# Shaping a minibinder for an intradiol dioxygenase domain

The target, an intradiol ring-cleavage dioxygenase domain-containing protein from Pseudomonadota: MRKADVDNDLVKVAGLVEEAGGEVIILSGMVTDNNGAPQEGMRVEIWQCDLNGKYLHPGDNRSVDYDHGFQGFGHDITGPDGRYSFRTIKPGKYPGRTPHIHVKVFNETQEVLTTQFYEDNPSENSNDSLYRRLSAEQANSVVMKYRTTEVGEETTVNIIV

The starting minibinder, 63 residues long: VGIFDFPDAYDILLDALDNYKEYGVDSVEELLNSLPPEDAEKMRSYIEYEGSAEELMEFVEYI

In silico complex, binder last:
């Protein structure tokens, strides 16, 4: 079954009182076409490690425990302003990867983009097998730069489809 | 021993993913045989994955 039915709040699992551990963030941005026009009705999916660097996935069979307070996957649908938003945590580190968040964008059921967002750590990112395949321009477009607001840490990463 | 136990594992599995997308294979053994022999031998020494090539490659894309 697709994970498409879970919401955009990865810090809370439905039916559980305990929320995820880690540093909570708001990840948001605008989905546009190449001309900057906002794209409504786009499905944005994310998934990532918990604070311990563990995926909620059967293939991740390491002895590290998964934080079951962390939803692990989420989605949002862009509104008329083309914006998406997630409540999540700063991603933990999976062995052999720089910390990152996976992103897919769909127009209805058609996948139109697969990418990853990275934390603002150029020295670690430069050693990552996928990050180093990006041009400088591409890399700059997918780095999460955090800002502190009255509601916590936030980052804006815009997506061009 | 898991696929995460040596430093080159992810790079080798990314090469395997490229081969899988281009040629298609049914088993992990066939997938490993599509790699340079040195890389295949390293992976055989460390992989304890009994699923299909599809399941392995799906996980490689997931991480």
């Amino acid at each position: 079954m697709r994970k498409a039915d879970v919401d955009n709040d990865l810090v809370k699992v439905a039916g559980l009182v305990e929320e995820a551990g880690g540093e909570v963030i708001i990840l948001s941005g605008m989905v546009t076409d190449n001309n900057g026009a906002p794209q409504e009705g786009m499905r944005v999916e994310i998934w990532q490690c918990d604070l311990n660097g563990k995926y909620l996935h059967p293939g991740d069979n390491r002895s590290v425990d998964y934080d079951h307070g962390f939803q692990g996957f989420g989605h949002d649908i862009t509104g008329p302003d083309g914006r998406y938003s997630f409540r999540t945590i700063k991603p933990g580190k999976y062995p052999g990867r720089t910390p990152h968040i996976h992103v897919k964008v769909f127009n209805e059921t058609q996948e139109v983009l697969t990418t990853q967002f990275y934390e603002d750590n150029p020295s670690e990112n430069s050693n990552d097998s996928l990050y180093r395949r990006l041009s400088a321009e591409q890399a700059n477009s997918v780095v999460m730069k955090y800002r502190t607001t009255e509601v916590g840490e936030e980052t804006t990463v815009n997506i061009i489809v | 021993v898991g696929i995460f136990d040596f430093p080159d594992a992810y790079d080798i599995l990314l090469d395997a993913l490229d081969n899988y997308k281009e040629y298609g294979v049914d088993s992990v053994e066939e997938l490993l045989n599509s790699l340079p022999p040195e890389d295949a031998e390293k992976m055989r020494s460390y992989i304890e994955y009994e699923g299909s090539a599809e399941e392995l490659m799906e996980f490689v894309e997931y991480i």

Much of the target's site consists of loops, which carry Y55 to H57, G59 to R62, Y94 to R97, and S129. Strands contribute W47, H100, H102 and K104, while L130, R132 and R133 are helical.

All structures and effects on binding described here are computed, and none has been tested experimentally. Each trial makes one substitution in the working design, meaning the best design so far.

## The binder's helices 1 and 4

Does L14M, in helix 1, improve on the starting design? No, predicted binding declines. Leucine rests against target L130, and methionine does the same. The contacts do not explain the difference, though the more flexible methionine may cost more to hold in place.

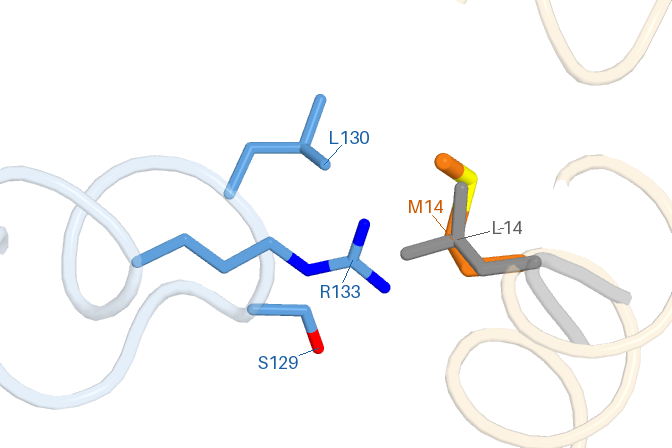
L14M near target S129, L130 and R133, with the old side chain gray, the new one orange and target residues blue. These views use one predicted model apiece and draw its polar contacts as dashes; the discussion ignores those that don't recur across predictions.

What does F59E, in helix 4, do to binding? It is predicted to impair binding severely. Phenylalanine lies against target H57, G59 and D60, whereas the glutamate variant cannot be placed reliably. Losing the ring and bringing a negative charge near D60 could both contribute.

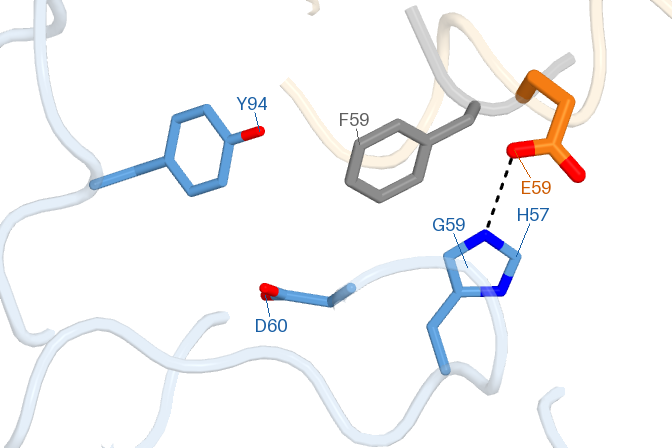
F59E with target H57, G59, D60 and Y94.

Does F59Q compromise recognition of the target? Yes, modeled recognition suffers greatly. The packing against target H57, G59 and D60 again gives way to an uncertain placement. Glutamine is neutral, so the missing ring is a likelier common cause than charge.

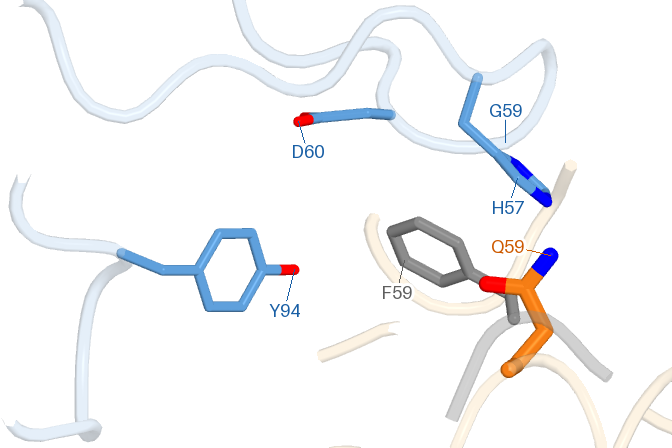
F59Q with target H57, G59, D60 and Y94.

## The binder's loop before helix 1 and its C-terminus

Compared with the working design, does the D8G version bind better? Yes, predicted binding improves greatly, and D8G is carried forward. Neither residue keeps a lasting contact with the target, although binder E50 now meets target G59. Glycine may let the loop turn more easily, or removing a charge may help, but the contacts do not settle the cause.

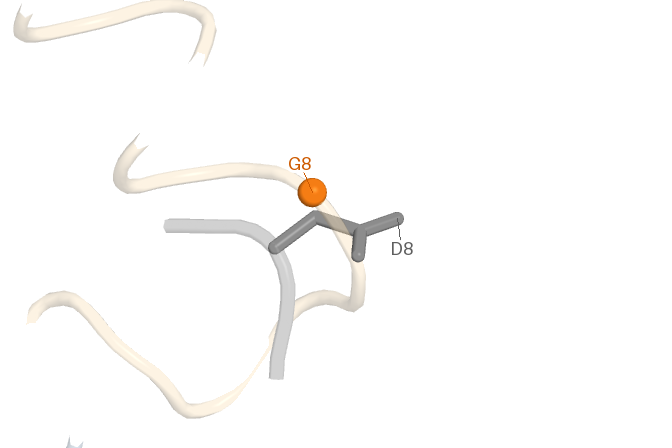
D8G, with no target residue close enough to draw.

How does I63Y, at the end of the chain, affect binding? It is expected to weaken binding sharply. Isoleucine nestles against target Y55 and Y94, while its backbone hydrogen-bonds to Y55, R97, H100 and H102. With tyrosine, no dependable binding arrangement emerges. The larger side chain may keep the terminus from seating.

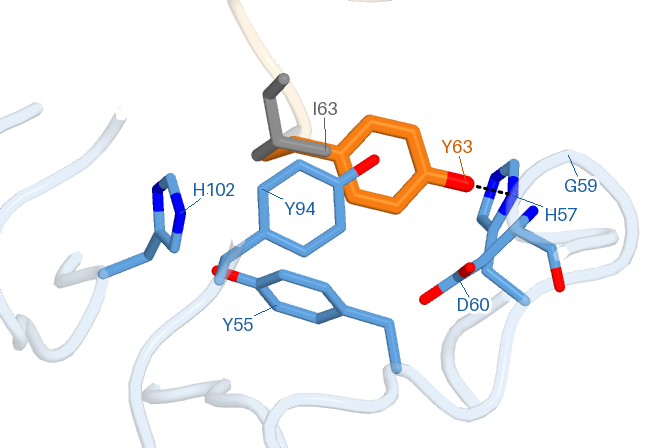
I63Y with target Y55, H57, Y94, H102 and their neighbors.

## Helix 1 and the target's helical patch

Does L14E compromise recognition? Yes, predicted recognition is far poorer. Leucine's contact with target L130 gives way to a complex of uncertain shape. A carboxylate is probably a poor partner for this nonpolar side chain, even with target arginines nearby.

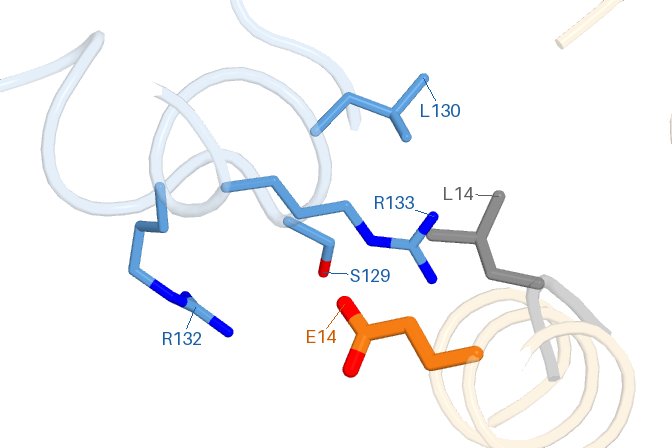
L14E laid onto the earlier design's pose, with target S129, L130, R132 and R133.

Does D11L improve on the working design? No, computed binding declines steeply. Aspartate hydrogen-bonds to target S129, and in the starting design it also forms a salt bridge with target R132. A leucine side chain can do neither, which may be why the variant finds no convincing position.

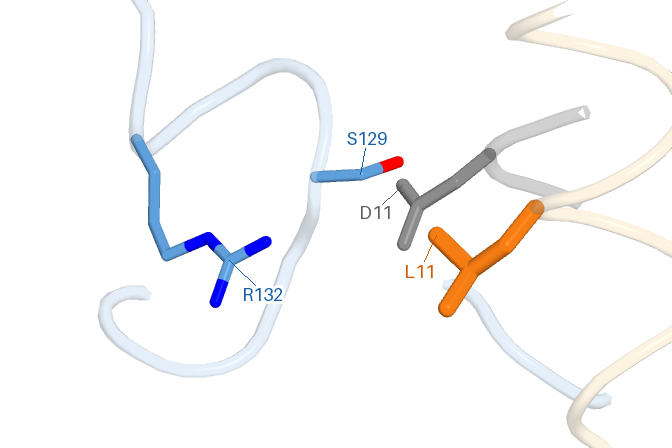
D11L with target S129 and R132.

What does L14M do to binding now that G8 is present? It again impairs predicted binding. Methionine keeps the contact with target L130 and also reaches R133. Binder Y10 gains a hydrogen bond to the backbone of target P95 and packing against G96, and binder D15 forms a salt bridge with target R133. Meanwhile, binder F4 and Y10 lose contact with target Y94 and S129, respectively. New contacts evidently do not guarantee a better design.

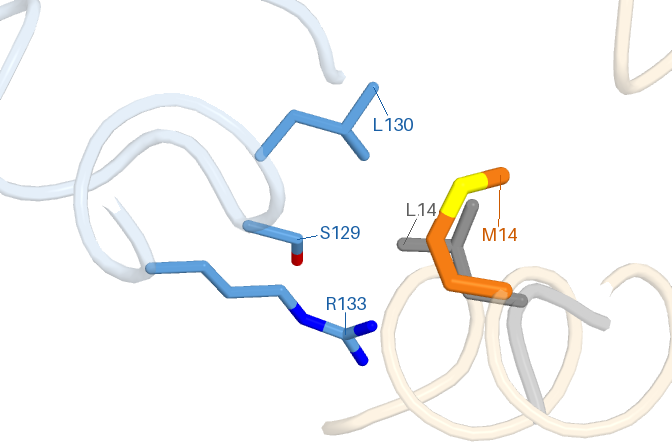
L14M with target S129, L130 and R133.

## Packing at binder positions 62 and 14

Does Y62Q, in helix 4, compromise recognition? Yes, the predicted loss is large. Tyrosine lies against target M1, W47, Y55 and H57, and its backbone hydrogen-bonds to W47 and H102. The glutamine variant has no well-defined placement. It offers the same backbone groups, so the ring probably helps hold them in position.

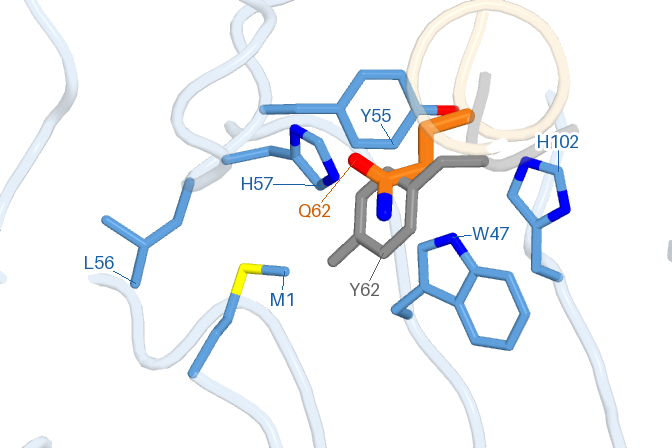
Y62Q laid onto the earlier design's pose, with target M1, W47, Y55, L56, H57 and H102.

Does the L14F version bind better than the working design? Yes, modeled binding improves, and L14F is carried forward alongside D8G. Where leucine meets only target L130, phenylalanine spans R97, S129 and L130, suggesting that a broad, rigid ring fills this surface better.

Binder Y10 gains a hydrogen bond to the backbone of target P95 and shifts its packing from S129 to G96, while the backbone of binder D11 bonds to target R133. Binder F4 leaves target Y94, and binder E58 loses its hydrogen bond to target H57. The same Y10 changes accompany L14M, so they are unlikely to explain the gain alone.

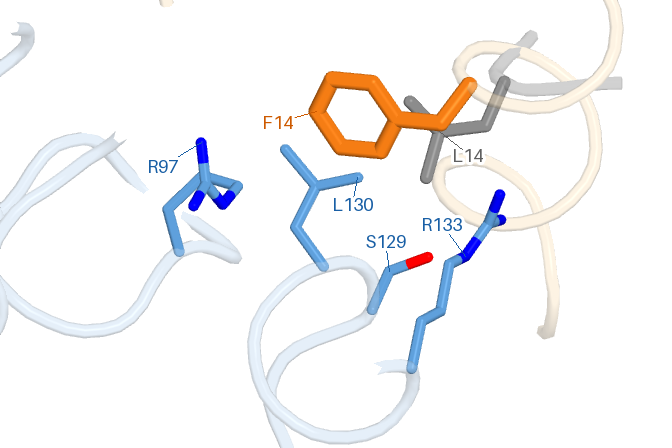
L14F with target R97, S129, L130 and R133.

## The acidic residues of helix 4

What does E61G do to binding? It is predicted to impair binding greatly. Glutamate forms a salt bridge with target K104, and with glycine the binder's position becomes unclear. Glycine removes the charge and may also loosen the helix, effects that this trial cannot separate.

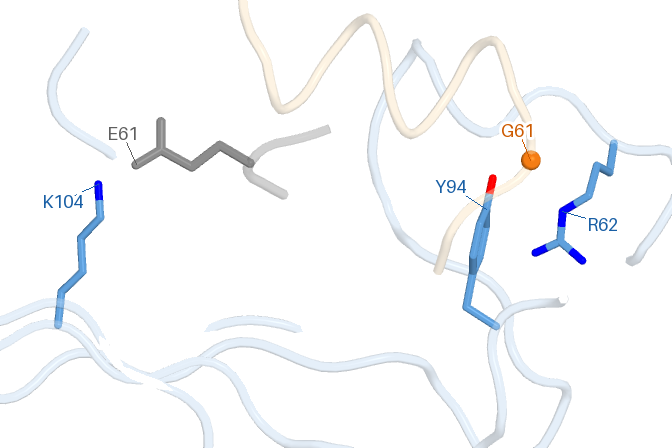
E61G laid onto the earlier design's pose, with target R62, Y94 and K104.

Does E58D compromise recognition? No, predicted recognition is about the same, and the working design keeps E58. Glutamate only grazes target H57, whereas the shorter aspartate hydrogen-bonds to it, with no evident net benefit.

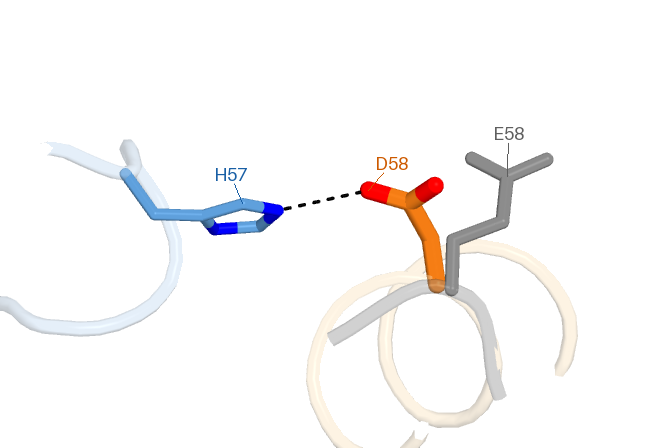
E58D with target H57.

## Around helices 1, 3 and 4

Does A9L, in helix 1, improve on the working design? No, modeled binding declines. Neither residue consistently touches the target, and binder F4 regains contact with target Y94. These contacts leave the decline unexplained.

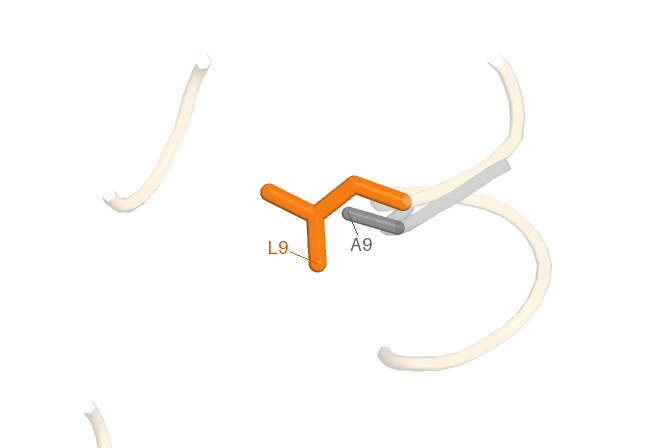
A9L, with no target residue close enough to draw.

How does Y62I affect binding? It is expected to weaken binding severely. Tyrosine's packing against target W47, Y55 and H57, and its backbone bonds to W47 and H102, give way to an unreliable fit. Being hydrophobic seems insufficient here, perhaps because branched isoleucine cannot mimic a flat ring.

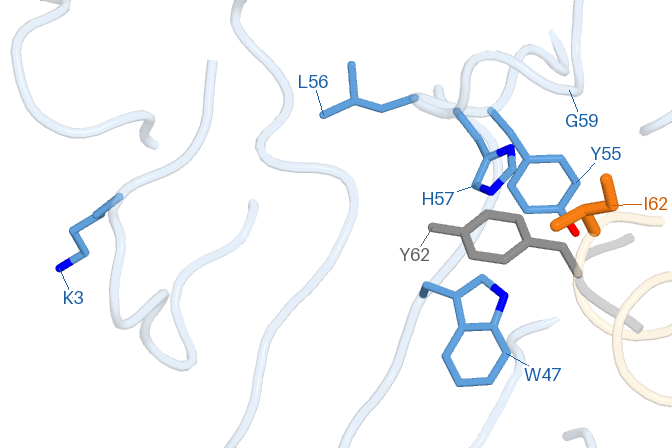
Y62I with target K3, W47, Y55, L56, H57 and G59.

Does Y62E compromise recognition? Yes, computed recognition falls sharply. Tyrosine sits against target W47, Y55 and H57, but the glutamate variant has no trustworthy orientation. Neutral polar, aliphatic and acidic replacements all fare badly, which points to a need for the aromatic side chain.

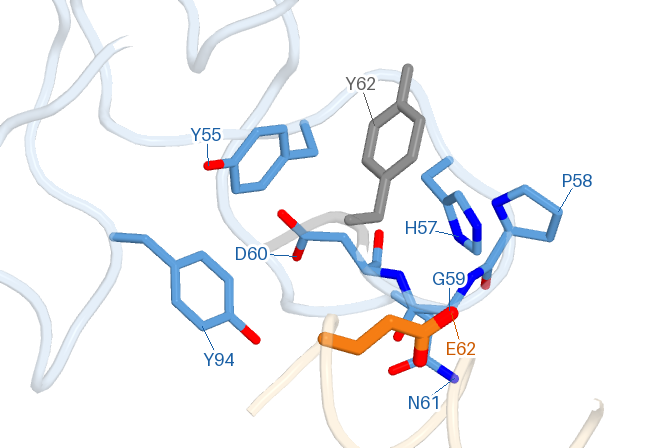
Y62E laid onto the earlier design's pose, with target Y55, H57 to N61, and Y94.

Does the F14A version bind better than the working design? No, predicted binding is far weaker. Phenylalanine covers target R97, S129 and L130, while alanine merely brushes L130 and R133. A methyl group appears too small to fill the space.

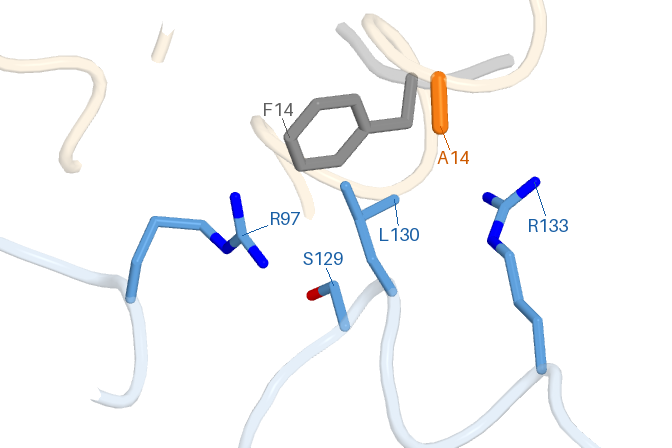
F14A with target R97, S129, L130 and R133.

What does E50D, in helix 3, do to binding? It impairs modeled binding. Glutamate lightly touches target G59, whereas aspartate holds no lasting contact, although binder E58 regains its hydrogen bond to target H57. Reach may matter, but so faint a contact is a weak explanation.

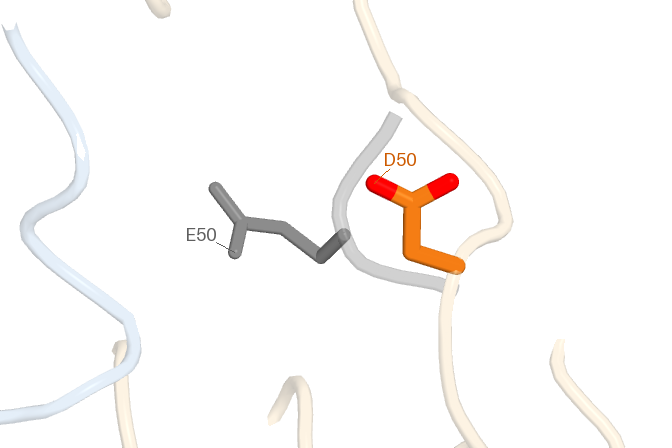
E50D with the old binder laid onto the new pose and no target residue close enough to draw.

## The whole interface

The best design overall carries D8G and L14F: VGIFDFPGAYDILFDALDNYKEYGVDSVEELLNSLPPEDAEKMRSYIEYEGSAEELMEFVEYI

It is predicted to bind far better than the starting design, and its interface is modeled with confidence.

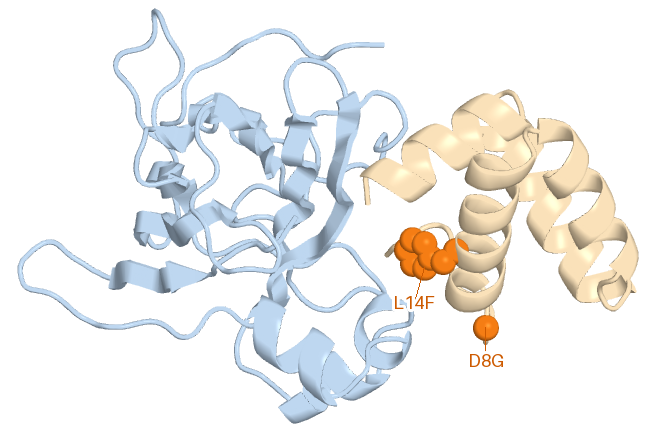
The final complex, with the target pale blue, the binder pale orange and side chains that differ from the start as orange spheres.

On binder helix 1, the predictions favor phenylalanine at position 14, against target R97, S129 and L130. Leucine serves less well, and flexible methionine, tiny alanine and charged glutamate are best avoided. Position 11 favors aspartate over leucine, and in the final model it engages target S129, R132 and R133. That model also pairs binder D15 and D18 with target R133, binder Y10 with target P95 to R97, and binder Y49 with target N61, though no trial tests these positions.

At the binder's other end, the predictions favor aromatic rings at 59 and 62, glutamate at 61 opposite target K104, and a terminal isoleucine whose backbone reaches target Y55, R97 and H100. They disfavor removing either ring, putting glycine at 61 or enlarging residue 63 to tyrosine. Position 58 accepts either acidic residue.

Binder positions with little or no target contact also matter: the predictions favor glycine over aspartate at 8, alanine over leucine at 9, and glutamate over aspartate at 50.